Side-chain preferences of an antibody Fv against a YqgE/AlgH family protein

A loop arginine lent a positive charge to the modelled binding site, which was otherwise made largely of hydrophobic side chains and a few polar ones. The target was a YqgE/AlgH family protein from unclassified Betaproteobacteria, and the binder was an antibody Fv.

Target sequence: MKSSRRAALLALPVWFLAAAACAQGTSNTFFLVARPGMPDPNFRESVVLVTQDERGQATGVIINRPTDRSLAELLPSERFKSFTEPIFFGGPVAQQGLFAVFRAERLAGEAVTMLPGLYLALQPGTIDALINSPPPRIRFFSGYSGWAPGQLRGELERGDWLVVDADADTVFRKDTSKLWQDMVRRAGAIRADAGPAGQSRPRLTSSDR

Starting design: VH: QVQLQESGPGLVKPSETLSLTCTVSGFSISKENWHWVRQAPGKGLEWLGVIDFNGNTNYNTPFTSRLTISVDTSKNQFSLKLSSVTAADTAVYYCARQEFLYGLHWGQGTLVTVSS VL: EIVLTQSPDFQSVTPKEKVTITCRASQSVFFSLHWYQQKPDQSPKLLIKHYFTPVSGIPSRFSGSGSGTDFTLTINSLEAEDAATYYCQQSYSNPITFGQGTKLEIK

All structures and outcomes here were predicted by computation, and none was tested by experiment. Binder residues carry the prefix H: or L: for the heavy or light chain, and target residues carry none. Numbering is sequential along each chain and follows no antibody scheme. Each trial made one substitution in the incumbent, the best design up to that point, and was compared with it.

1. Changing H: phenylalanine 100 to leucine sharply decreased predicted affinity. In CDR-H3, the ring had rested against Thr67, Arg69, Leu74, Ile87 and Ser142, whereas the leucine variant could not be placed reliably on the target. Hydrophobicity alone seemed insufficient, perhaps because only a broad, flat side chain could span these residues.

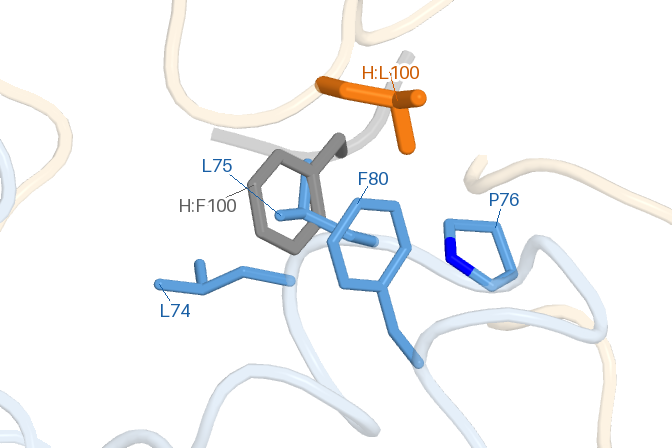
H: phenylalanine 100 (old side chain, gray) to leucine (new, orange), with target residues Leu74, Leu75, Pro76 and Phe80 in blue and the old binder overlaid on the new pose. In every panel, a dashed line is a polar contact in that particular model; the description keeps to bonds found in a majority of the models.

2. The substitution of L: serine 91 to arginine ranked far worse. This CDR-L3 serine had only grazed Gln96, and with arginine the binding geometry became uncertain. There may have been no room for a long, charged side chain.

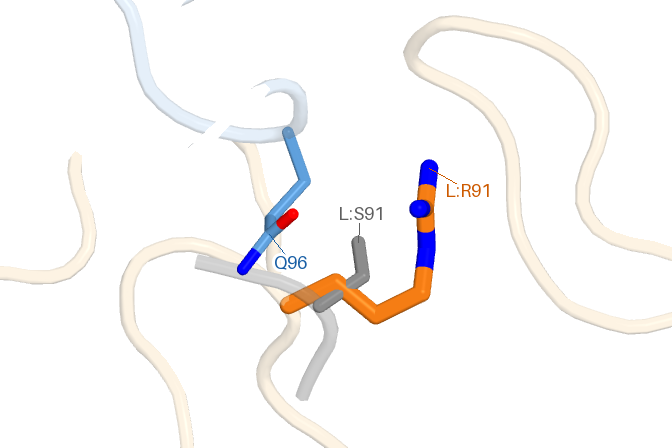
L: serine 91 to arginine, beside Gln96.

3. With H: leucine 101 changed to alanine, the Fv was predicted to bind much more weakly. The CDR-H3 leucine had lain against Leu74, Gln96 and Ser142. Alanine gave no dependable model of the complex, plausibly because a methyl group could not fill the same space.

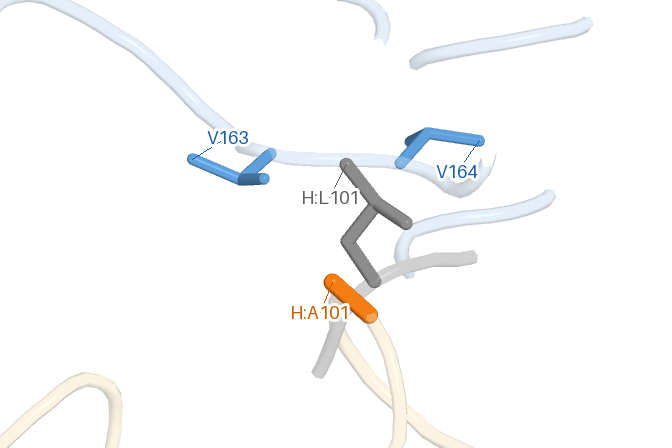
H: leucine 101 to alanine, with Val163 and Val164 drawn and the old binder overlaid on the new pose.

4. Taking L: serine 91 to glycine caused a large decrease in predicted affinity. The Fv had no well-defined placement, which the serine's slight contact with Gln96 did not explain. Together with the arginine result, this suggested that the loop needed a small residue less flexible than glycine.

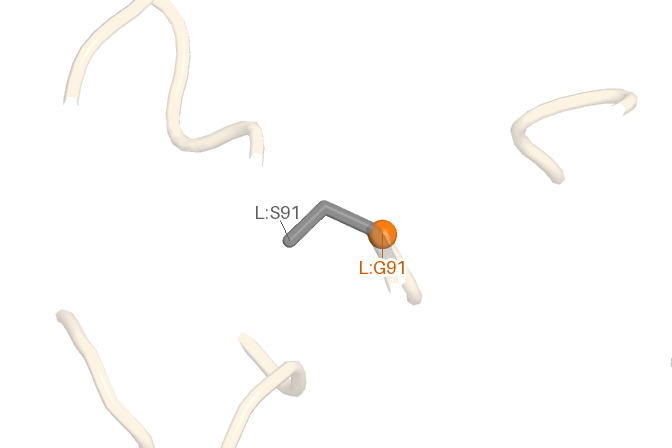
L: serine 91 to glycine, with the old binder overlaid on the new pose and no target residue near enough to draw.

5. The change of H: tyrosine 102 to arginine ranked much worse. In CDR-H3, the tyrosine had hydrogen-bonded to Arg69 and leaned on Leu74. No trustworthy arrangement emerged for the variant, and repulsion between the new arginine and the target's Arg69 was a likely contributor.

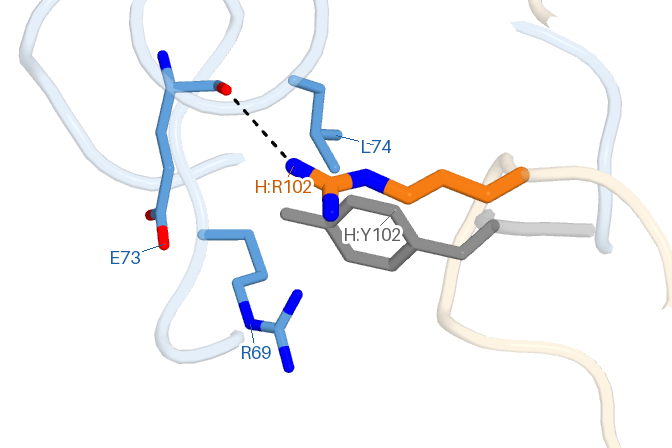
H: tyrosine 102 to arginine, near Arg69, Glu73 and Leu74.

6. Predicted affinity was essentially unchanged by H: asparagine 56 to serine, and the starting design remained the incumbent. Both side chains hydrogen-bonded to Asn42 from CDR-H2, so the shorter polar group apparently served equally well.

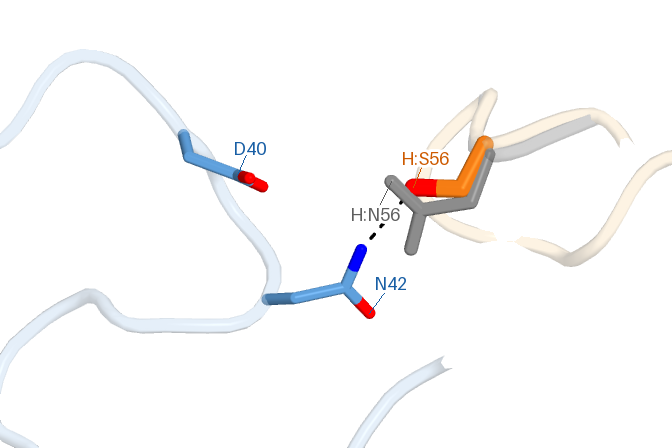
H: asparagine 56 to serine, near Asp40 and Asn42, with the old binder overlaid on the new pose.

7. The variant with L: phenylalanine 30 changed to leucine ranked better and became the incumbent. In CDR-L1, the ring had touched Leu98 and the helical residues Ile127, Asp128 and Ile131. Leucine kept Ile127 and Asp128 but exchanged the others for Pro124. Its branched shape may have fitted the helix surface more comfortably, although the contacts alone did not establish why.

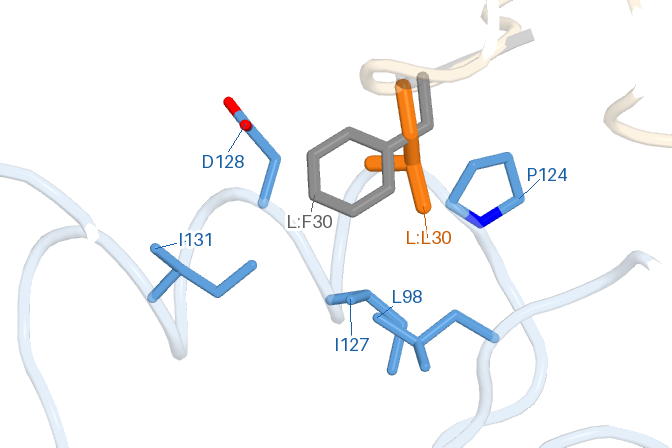
L: phenylalanine 30 to leucine, among Leu98, Pro124, Ile127, Asp128 and Ile131.

8. Changing H: aspartate 52 to tyrosine increased predicted affinity, and the substitution was carried forward with L:Leu30. The CDR-H2 aspartate had touched and hydrogen-bonded to Gln95. Tyrosine gave up that bond but lay across both Gln95 and Gln96, while H:Phe100 regained contact with Leu74 and lost Ser142. Wider coverage of this uncharged pair probably outweighed the lost bond.

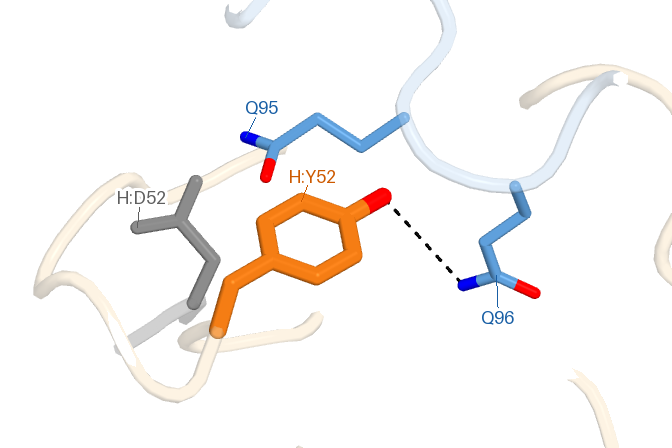
H: aspartate 52 to tyrosine, beside Gln95 and Gln96.

9. The substitution of H: tyrosine 52 to phenylalanine ranked far worse. The ring retained Gln95 but no longer reached Gln96. In CDR-H3, H:Leu101 lost Gln96 and Ser142, and H:Phe100 traded Thr67 for Ser142. A polar tip, which aspartate and tyrosine both offered, may have suited the glutamines. However, the tyrosine hydroxyl had shown no hydrogen bond to the target, so the size of the penalty remained partly unexplained.

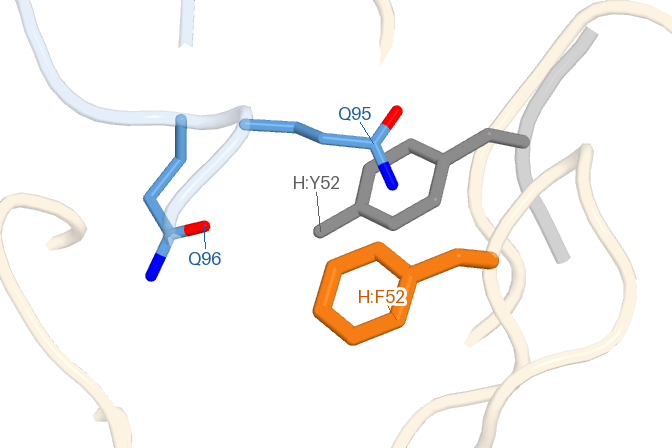
H: tyrosine 52 to phenylalanine, beside Gln95 and Gln96.

10. When H: phenylalanine 100 to leucine was repeated in the current incumbent, the Fv was predicted to bind far more weakly. The ring had contacted Thr67, Arg69, Leu74 and Ile87, and without it the complex was again poorly defined. The substitutions retained elsewhere had evidently not relieved the dependence on this ring.

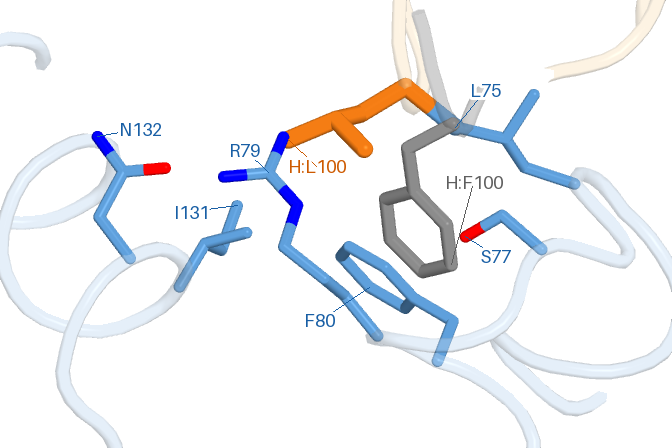
H: phenylalanine 100 to leucine, with Leu75, Ser77, Arg79, Phe80, Ile131 and Asn132 drawn and the old binder overlaid on the new pose.

11. Changing L: phenylalanine 31 to tyrosine greatly decreased predicted affinity. This CDR-L1 ring had sat in a hydrophobic cluster of Leu75, Phe80, Leu98 and Ile131. Tyrosine instead lay against Arg79 and hydrogen-bonded to it and to Asp128. H:Phe53 picked up Phe89, but H:Phe100 exchanged Arg69 for Ser142, and H:Leu101 lost Gln96 and Ser142. The hydroxyl probably drew the ring toward polar partners, at a cost the new bonds did not repay.

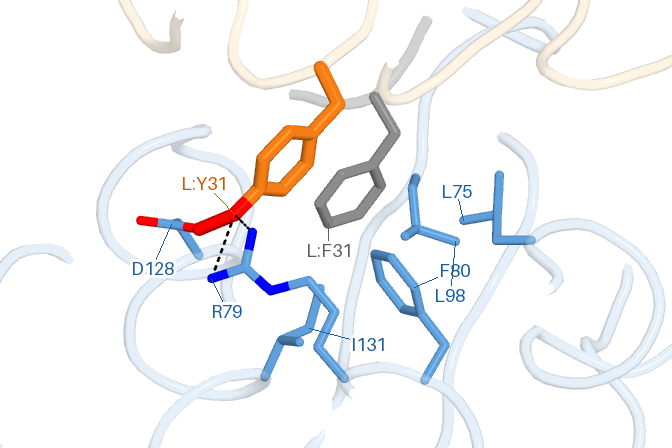
L: phenylalanine 31 to tyrosine, among Leu75, Arg79, Phe80, Leu98, Asp128 and Ile131.

12. With H: leucine 101 changed to asparagine, the design ranked much worse. Leucine's contacts with Leu74, Gln96 and Ser142 gave way to an uncertain binding mode. Asparagine is similar in size but polar, so this trial and the alanine variant together implied a need for nonpolar bulk.

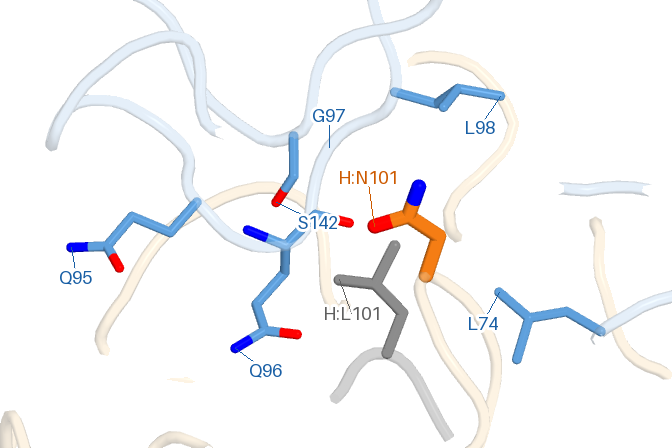
H: leucine 101 to asparagine, with Leu74, Gln95, Gln96, Gly97, Leu98 and Ser142.

13. The change of H: asparagine 56 to aspartate ranked about level with the incumbent and was not kept. The side chain's hydrogen bond moved from Asn42 to Gln95, H:Phe53 gained contact with Phe89, and L:Tyr92 lost its backbone bond to Gly97. As with serine, the position appeared tolerant of a small polar residue.

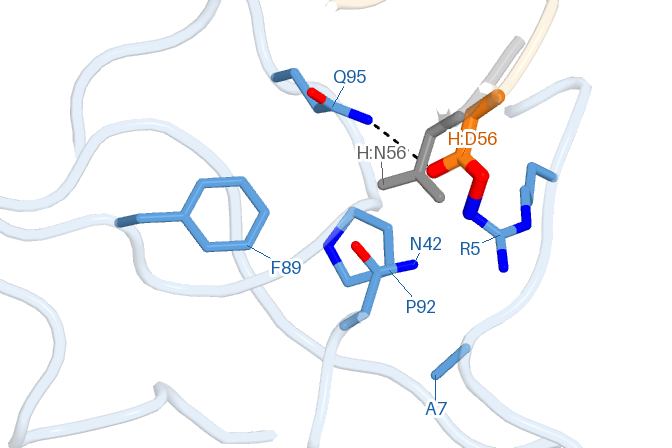
H: asparagine 56 to aspartate, with target residues including Asn42, Phe89, Pro92 and Gln95.

14. Taking L: tyrosine 92 to aspartate decreased predicted affinity steeply. From CDR-L3, the tyrosine had covered Gly97, Leu98 and Pro124, formed a backbone-to-backbone hydrogen bond with Gly97, and bonded to the backbone of Leu98. The variant could not be positioned with confidence, presumably because a short, charged group was a poor match for this largely nonpolar surface.

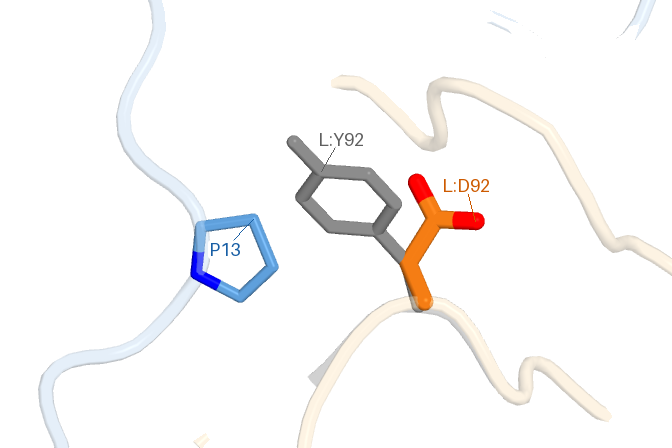
L: tyrosine 92 to aspartate, with Pro13 drawn and the old binder overlaid on the new pose.

15. With H: tyrosine 102 changed to aspartate, the Fv was predicted to bind more tightly and became the incumbent. By this stage the tyrosine had been touching Leu74 and hydrogen-bonding to the backbone of Glu73. Aspartate instead formed a salt bridge with Arg69, while H:Asn56 gained a bond to Gln95 and H:Leu101 lost Ser142. The opposite outcomes for aspartate and arginine here pointed to charge complementarity with Arg69.

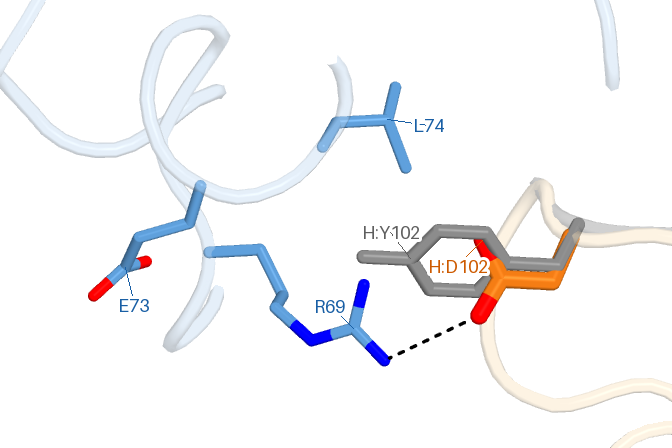
H: tyrosine 102 to aspartate, near Arg69, Glu73 and Leu74.

16. The substitution of H: glutamine 98 to proline ranked far worse. The glutamine had hydrogen-bonded to Gln96, and no reliable complex was obtained without it. Besides removing that bond, proline may have distorted CDR-H3 by constraining its backbone.

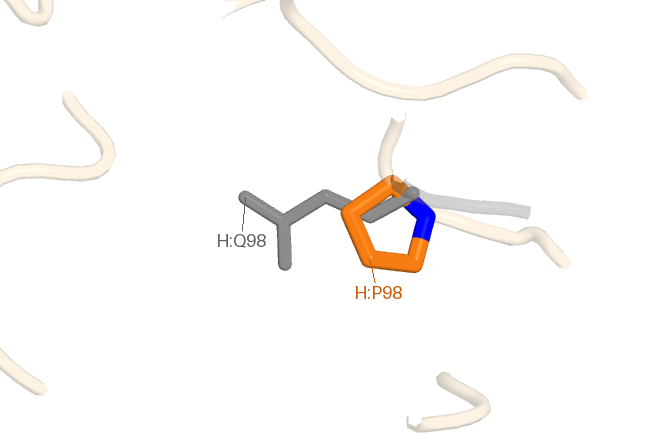
H: glutamine 98 to proline, with the old binder overlaid on the new pose and no target residue near enough to draw.

The best design overall came from trial 15 and ranked far better than the start. It combined L: phenylalanine 30 to leucine, H: aspartate 52 to tyrosine and H: tyrosine 102 to aspartate, and its interface was modelled with confidence.

Final design: VH: QVQLQESGPGLVKPSETLSLTCTVSGFSISKENWHWVRQAPGKGLEWLGVIYFNGNTNYNTPFTSRLTISVDTSKNQFSLKLSSVTAADTAVYYCARQEFLDGLHWGQGTLVTVSS VL: EIVLTQSPDFQSVTPKEKVTITCRASQSVLFSLHWYQQKPDQSPKLLIKHYFTPVSGIPSRFSGSGSGTDFTLTINSLEAEDAATYYCQQSYSNPITFGQGTKLEIK

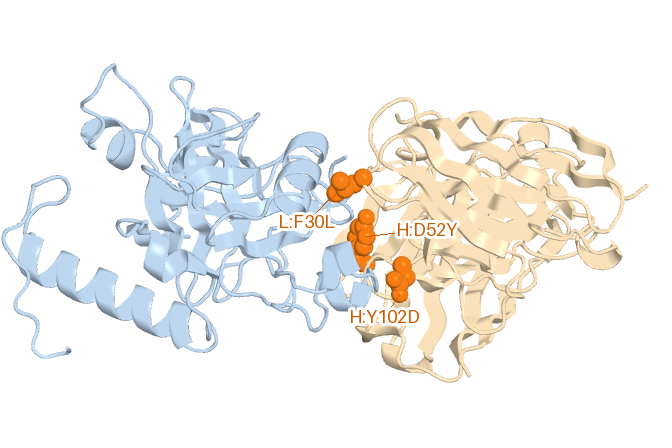
The whole final complex, with the target in pale blue, the binder in pale orange and the side chains that differ from the start as orange spheres.

The predictions favored a binder that met Arg69 with negative charge and covered the surrounding hydrophobic surface closely. In CDR-H3, this meant salt bridges from H:Glu99 and H:Asp102, an aromatic ring at H:Phe100, nonpolar bulk at H:Leu101 and a hydrogen bond from H:Gln98 to Gln96. In CDR-H2, H:Tyr52 was preferred against Gln95 and Gln96, while H:Asn56 could be exchanged for other small polar residues. In the light chain, the favored residues were the aliphatic L:Leu30 against Pro124 and Ile127, the nonpolar ring of L:Phe31 in the hydrophobic cluster, the small L:Ser91, and L:Tyr92 along Gly97 and Leu98. L:His50 and L:Phe52 also contacted the region around Leu75 but were never varied.

The predictions disfavored positive charge facing Arg69, smaller or more polar replacements for H:Phe100, H:Leu101 or L:Tyr92 wherever tried, arginine or glycine in place of L:Ser91, and proline in place of H:Gln98. The choice between phenylalanine and tyrosine depended on the surroundings: the hydroxyl was favored beside the target's glutamines and penalized within its hydrophobic cluster.